The target is a putative pterin-4-alpha-carbinolamine dehydratase, or one domain of it, and the binder is a nanobody.

Target sequence: MAVPELTDAERGALLAAHPQWSLAREGRAIERKFAFADFSEAWGFMNRVALLAEAHDHHPEWFNVYNRVEITLTTHDANPEQRGGLSARDAKMAAAIDALLG

Starting nanobody: EVQLVESGGGLVQPGGSLRLSCAASGRTSSNTVIGWFRQAPGKGRELVASIALSAGSTYYPDSVEGRFTISRDNAKRMVYLQMNSLRAEDTAVYYCAAADLSDDGFKFKYWGQGTQVTVSS

Predicted structure:
Amino acid sequence: MAVPELTDAERGALLAAHPQWSLAREGRAIERKFAFADFSEAWGFMNRVALLAEAHDHHPEWFNVYNRVEITLTTHDANPEQRGGLSARDAKMAAAIDALLG
Amino acid sequence: EVQLVESGGGLVQPGGSLRLSCAASGRTSSNTVIGWFRQAPGKGRELVASIALSAGSTYYPDSVEGRFTISRDNAKRMVYLQMNSLRAEDTAVYYCAAADLSDDGFKFKYWGQGTQVTVSS
Repeated sequence: MAVPELTDAERGALLAAHPQWSLAREGRAIERKFAFADFSEAWGFMNRVALLAEAHDHHPEWFNVYNRVEITLTTHDANPEQRGGLSARDAKMAAAIDALLG
Repeated sequence: EVQLVESGGGLVQPGGSLRLSCAASGRTSSNTVIGWFRQAPGKGRELVASIALSAGSTYYPDSVEGRFTISRDNAKRMVYLQMNSLRAEDTAVYYCAAADLSDDGFKFKYWGQGTQVTVSS
């Protein structure tokens, strides 16, 4: 099945529902920055995100230094000509990641 | 499904303010997002604000940020759009619409009939 890219309105619904995420790449991705007490906590979080990524078959772009983690979500097949676009798959992952912290 | 009815539209001078109301009835969920859209003559519908009913968190596109405020009163099942510093280009039919994020595509499936806002000197 083709992966549809979210419209402007759908992005607005996503951002209202998940306000700690912000738009990136001119609306083709969302990102969130995290800070933890130390590397052990950051690494534990990343391992739990990795398990979610496998379960969803949807994997983040991410960066970690010590206690900081940055996660970027985008879907290649939603806009392959521009190296990805924002889709419902990104929204589902964002919700699942947020739930880890709740 | 949810039913939506807008009210509060009217004629206002440039620089003025207007508050639109959206009465929501029927089934809503913890994943319901209400959006306000506008449609000027000859243009498509444009989102101007959205709110997650359960969380109360909001989103505004750049074109209206700072002038419009969306809010809700869940006890009364109402969503409001406060519009300040109105300009002639804000003239449009305003619609409220609902999306349920548990559904595929995050689509706004339920729409009200619209209320006219006219900003003229």

The site centres on an alanine-rich target helix running from D8 to A17. Around it lie the target's loop residues L6 and P19, strand residue L23, and A88, A91 and K92 on another helix. Every structure and effect here comes from comparing computer predictions, not from measurement. Numbering is sequential along each chain rather than by an antibody scheme. Swaps are always in the nanobody, and each design is built on and compared with the best design so far.

Problem: In CDR2, S50 hydrogen-bonds to the backbone of target G12, while G105 in CDR3 only grazes target L6 and E10. What do S50P and G105V do together?

Solution: The pair is expected to help, and both swaps are kept. P50 packs on target G12 and A16 and V105 on target A88, though the nanobody's Y59 loses target A16. Added nonpolar contact may outweigh the lost hydrogen bond, but neither swap can be credited alone.

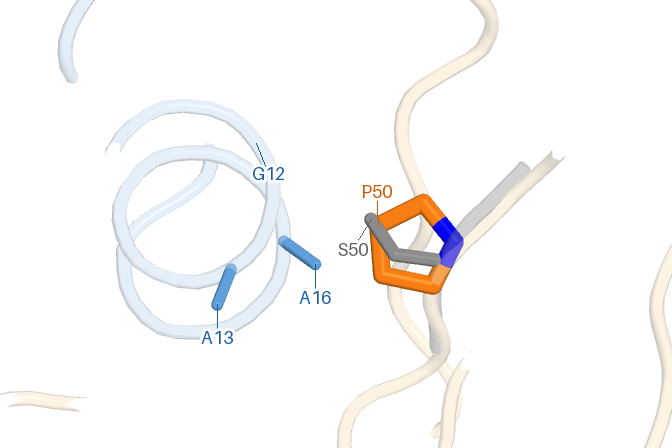
S50P beside target G12, A13 and A16, with the old side chain gray, the new one orange and target residues blue. The close-ups each come from a single predicted structure, whose polar contacts are dashed; the text counts only contacts that most of the models share.

Problem: V33 in CDR1 rests on target A13. How does V33P fare?

Solution: It is predicted to be very harmful, and no reliable binding pose emerges. Proline lacks a backbone NH and may distort the start of the strand here.

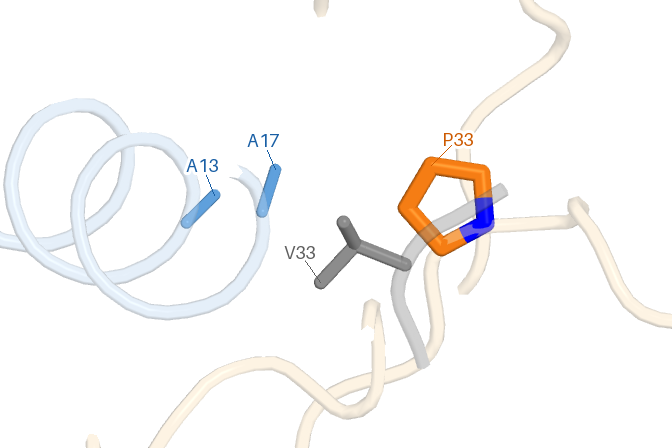
V33P overlaid on the earlier pose, with target A13 and A17.

Problem: A52 in CDR2 skims target A16 and A17, and F106 in CDR3 now packs on target A13, L14 and A17. What follows from A52I with F106V?

Solution: This design underperforms in silico. I52 packs on target A16 and A17, but V106 keeps only A13. Elsewhere in the nanobody, Y59 and V105 gain contacts while V33 loses its own. Losing the broad ring may be the cost, though the swaps are not separated.

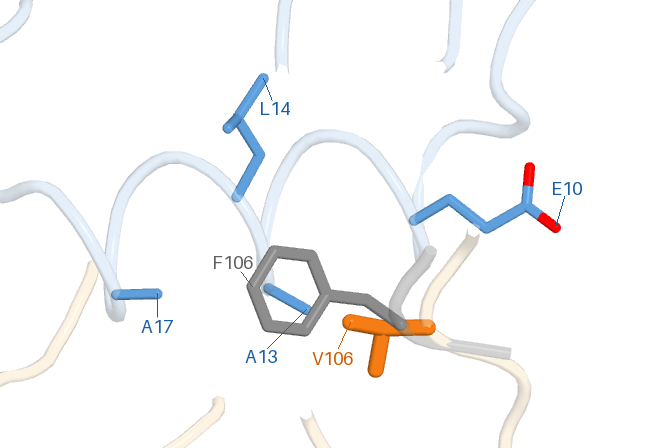
F106V with target E10, A13, L14 and A17.

Problem: S57 in CDR2 hydrogen-bonds to the backbone of target A16 and touches target P19. What is the effect of S57V?

Solution: The design is predicted to bind far more weakly, with no convincing pose. Valine has no hydroxyl for that bond, and its branch may crowd the end of the helix.

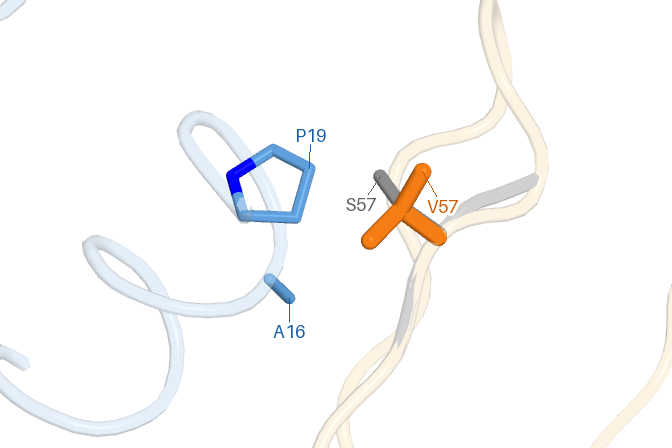
S57V overlaid on the earlier pose, with target A16 and P19.

Problem: F108 in CDR3 lies across target A9 and A13. What happens with F108L?

Solution: The swap is expected to hurt badly, and the complex cannot be placed with confidence. Leucine is still hydrophobic, but probably covers these two small alanines less well than a flat ring.

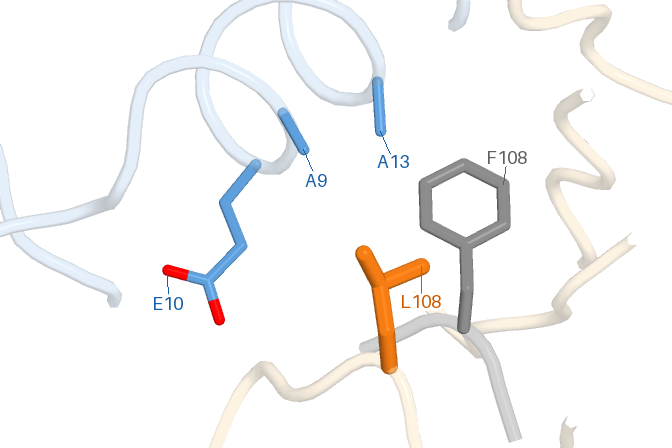
F108L with target A9, E10 and A13.

Problem: What about F108D, at the same contact with target A9 and A13?

Solution: It too is predicted to be very harmful, leaving no dependable pose. Aspartate would give up the ring and put a charge against methyl groups that cannot compensate for it.

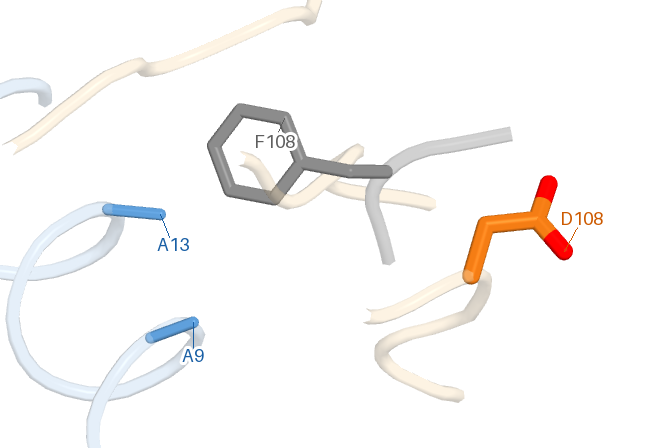
F108D with target A9 and A13.

Problem: Back at S57, with its bond to target A16 and contact with target P19, what does S57N do?

Solution: The design underperforms severely in silico and finds no trustworthy pose. Asparagine can form hydrogen bonds, so the failure of both replacements suggests that serine's small size and exact reach matter.

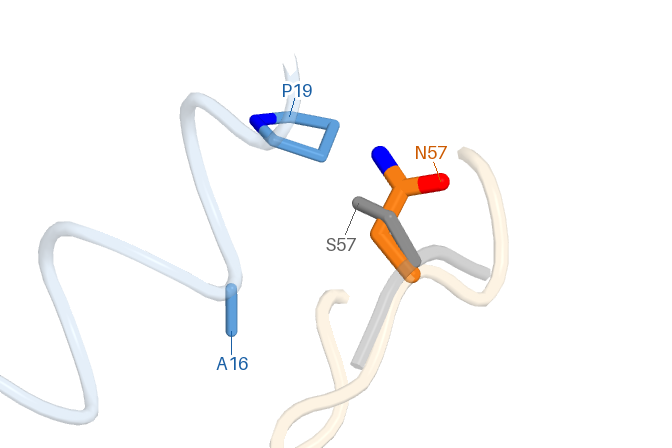
S57N overlaid on the earlier pose, with target A16 and P19.

Problem: V105 packs on target A88, and F108 on target A9 and A13. How does V105G with F108L compare?

Solution: Much weaker binding is predicted, again without a credible pose. F108L did this alone, so little can be learned about V105G.

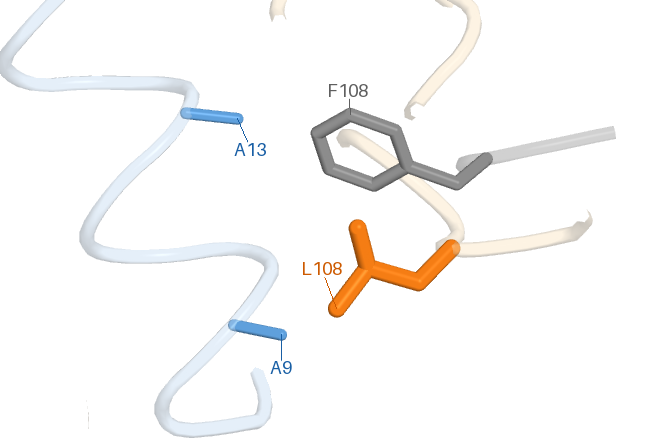
F108L with target A9 and A13.

Problem: F106 covers target A13, L14 and A17. What comes of F106Y?

Solution: This design is predicted to bind more tightly and becomes the best design so far. Y106 keeps all three contacts, and the nanobody's P50 now also reaches target A13. The ring may seat the helix a little differently, but no specific role for the hydroxyl is evident.

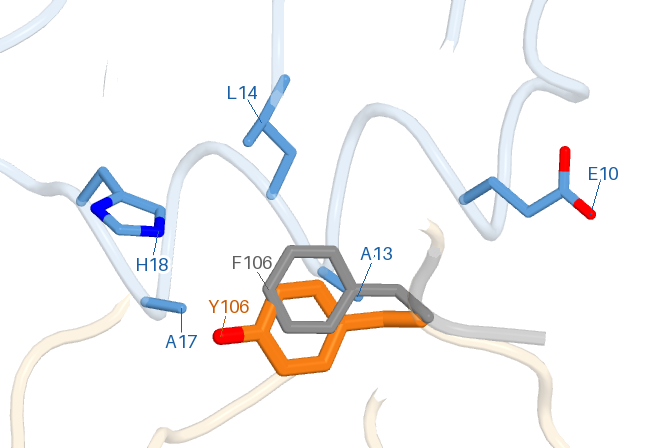
F106Y with target E10, A13, L14, A17 and H18.

Problem: With Y106 in place, F108 still packs on target A9 and A13. What does F108I do?

Solution: It is expected to hurt. I108 only brushes target A9, the framework's L47 loses target A9 and G12, and P50 loses target A13. The phenylalanine ring seems to help hold the helix against neighbouring nanobody residues.

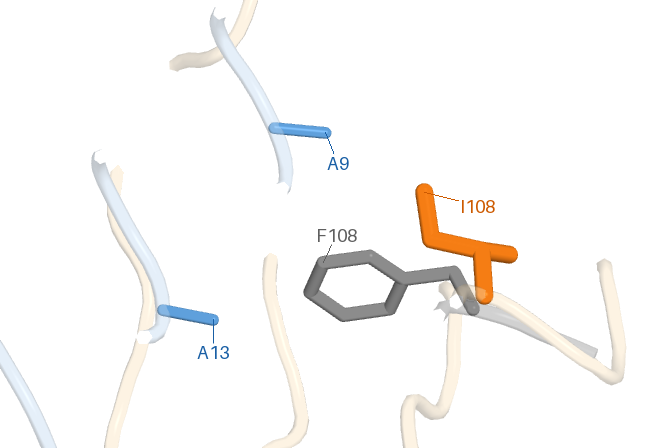
F108I with target A9 and A13.

Problem: D100 in CDR3 has no lasting contact with the target. What is the result of D100E?

Solution: The design outperforms the best design so far in silico, and the swap is carried forward. E100 makes no lasting contact either, while the nanobody's Y59 gains target A16 and Y106 loses target L14. These contacts do not explain the gain, which might come from a change in loop shape.

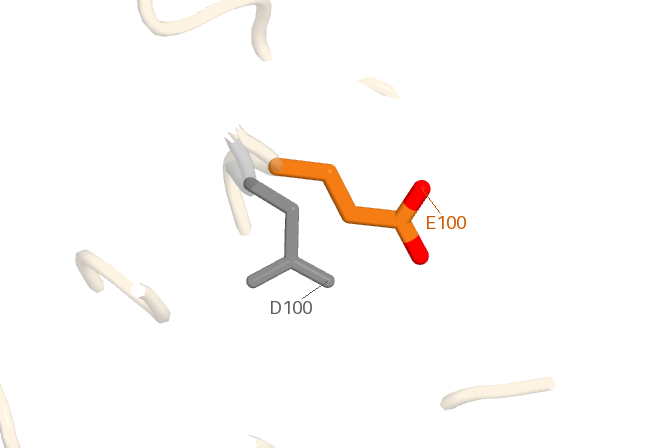
D100E, with no target residue close enough to draw.

Problem: Y106 now rests on target A13 and A17. How does Y106S fare?

Solution: It is predicted to be very harmful. S106 merely grazes target E10 and A13, and the nanobody's L47, P50 and Y59 each lose a contact. A hydroxyl without the ring apparently leaves the helix poorly supported.

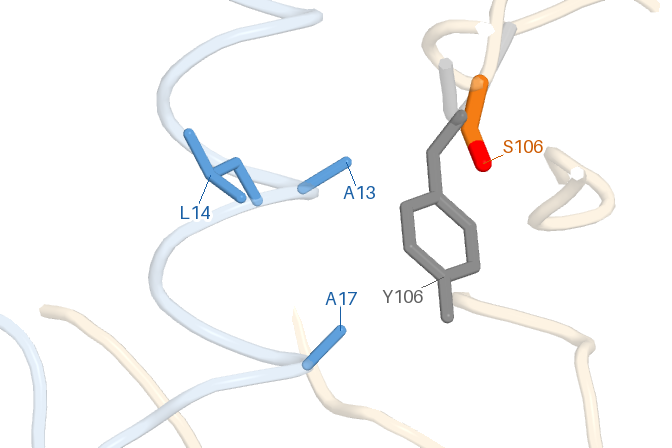
Y106S with target A13, L14 and A17.

Problem: Y106 packs on target A13 and A17, and F108 on target A9 and A13. What do Y106F and F108L do together?

Solution: The pair is expected to hurt greatly, and no reliable pose is found. F108L is the likelier cause, since every design carrying it has lost its pose.

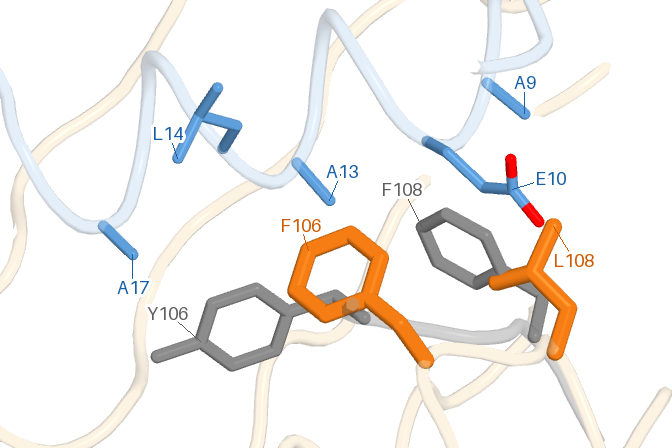
Y106F and F108L overlaid on the earlier pose, with target A9, E10, A13, L14 and A17.

Problem: D104 in CDR3 lies against target K92. What happens with D104R?

Solution: The design is predicted to bind much more weakly, and its pose is uncertain. Arginine would bring a long, positively charged side chain beside a lysine, so repulsion or crowding is plausible.

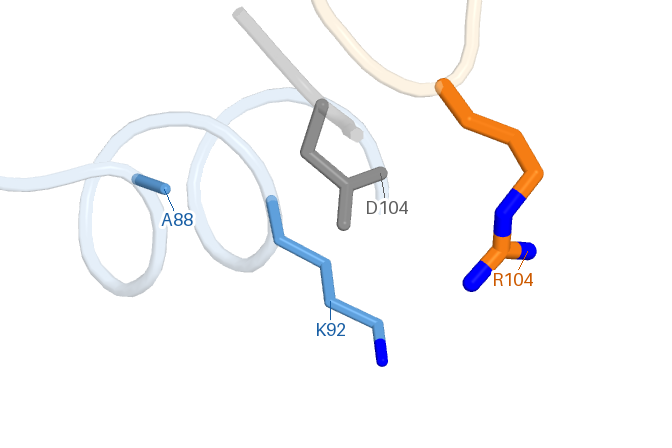
D104R overlaid on the earlier pose, with target A88 and K92.

Problem: Y106 covers target A13 and A17. What does Y106F do by itself?

Solution: It is predicted to be harmless but no improvement, so Y106 stays. F106 makes the same contacts. Despite tyrosine's earlier gain, the ring appears to matter more than the hydroxyl now that E100 is present.

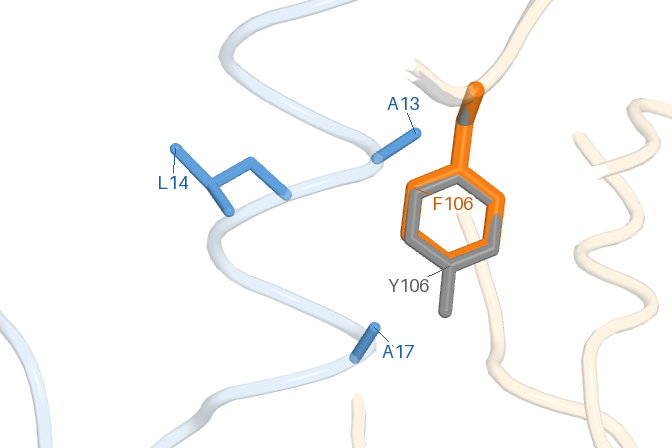
Y106F with target A13, L14 and A17.

Problem: Y106 packs on target A13 and A17, and its neighbour K107 forms a salt bridge with target E10. What follows from Y106N with K107H?

Solution: This design underperforms by a wide margin in silico. N106 only skims target E10, L14 and A91, H107 loses the salt bridge, and the nanobody's P50 and Y59 shed contacts. Histidine is shorter than lysine and mostly uncharged, but losing the ring was already costly in Y106S, so the share due to K107H is unknown.

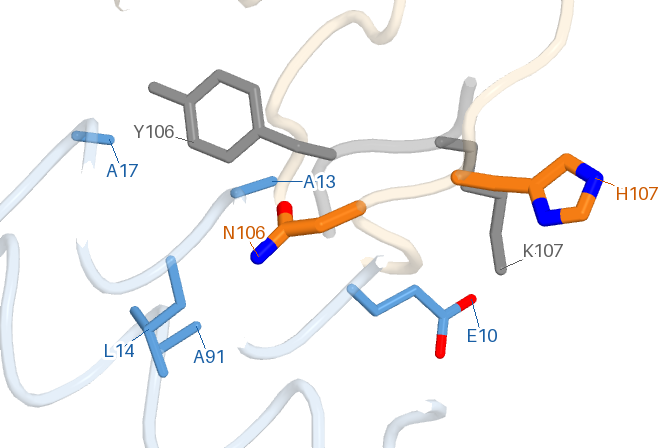
Y106N and K107H with target E10, A13, L14, A17 and A91.

Problem: Returning to D104 and its contact with target K92, what does D104N do?

Solution: Predicted binding is about the same, and D104 is retained. N104 still packs on target K92. A negative charge therefore seems dispensable, and arginine's trouble was more likely its bulk or positive charge.

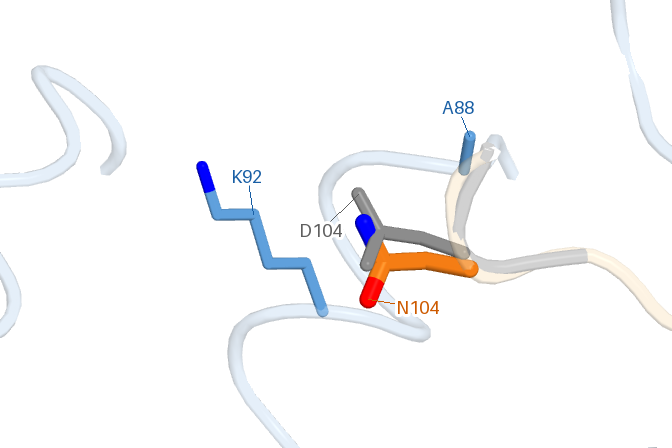
D104N with target A88 and K92.

Problem: D103 in CDR3 makes only glancing contact with target A88. How does D103L compare?

Solution: It is expected neither to help nor to hurt, and is not kept. L103 hardly meets target A88 either, so this position probably lies too far out for a hydrophobic side chain to add much.

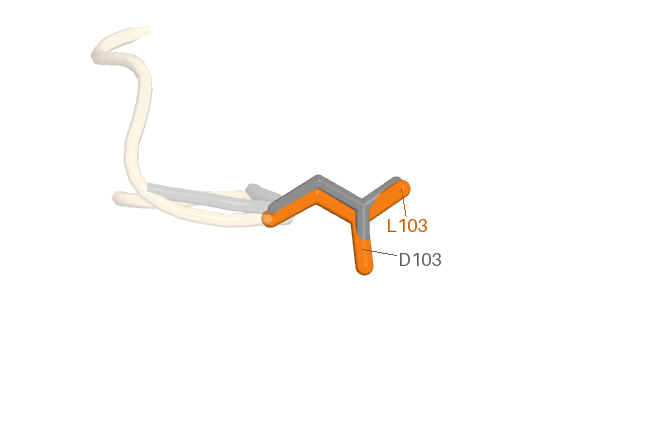
D103L, with no target residue close enough to draw.

The best design overall carries S50P, D100E, G105V and F106Y. It far outperforms the starting nanobody in silico, and its interface is predicted with confidence.

Final nanobody: EVQLVESGGGLVQPGGSLRLSCAASGRTSSNTVIGWFRQAPGKGRELVAPIALSAGSTYYPDSVEGRFTISRDNAKRMVYLQMNSLRAEDTAVYYCAAAELSDDVYKFKYWGQGTQVTVSS

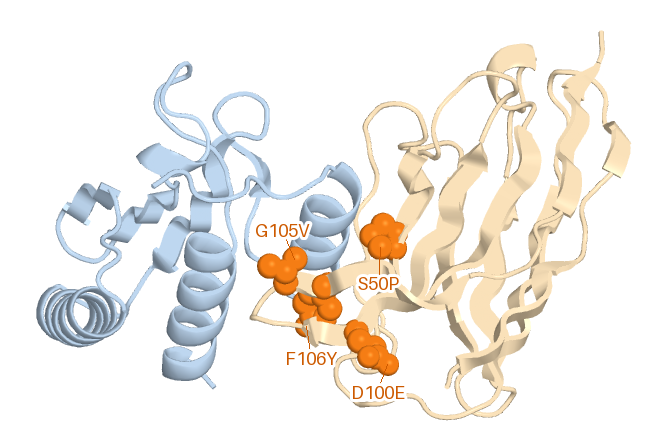
The final complex, with the target pale blue, the nanobody pale orange and side chains that differ from the start as orange spheres.

The predictions favor a binder that covers the small target residues A9, G12, A13, A16 and A17 with close nonpolar packing. Two CDR3 rings are central: phenylalanine at 108, and tyrosine or phenylalanine at 106. The nanobody's V33, F37, L47 and Y59 complete that surface, along with P50 and V105, which were favored as a pair. At the edges, the preferred design keeps a small serine at 57 for the backbone of target A16, lysine at 107 for target E10, and aspartate at 104 beside target K92, where asparagine does about as well. Glutamate is favored at 100 for reasons the contacts do not show, and 103 tolerates leucine. The predictions argue against non-aromatic side chains at 106 or 108, valine or asparagine at 57, proline at 33 and arginine at 104.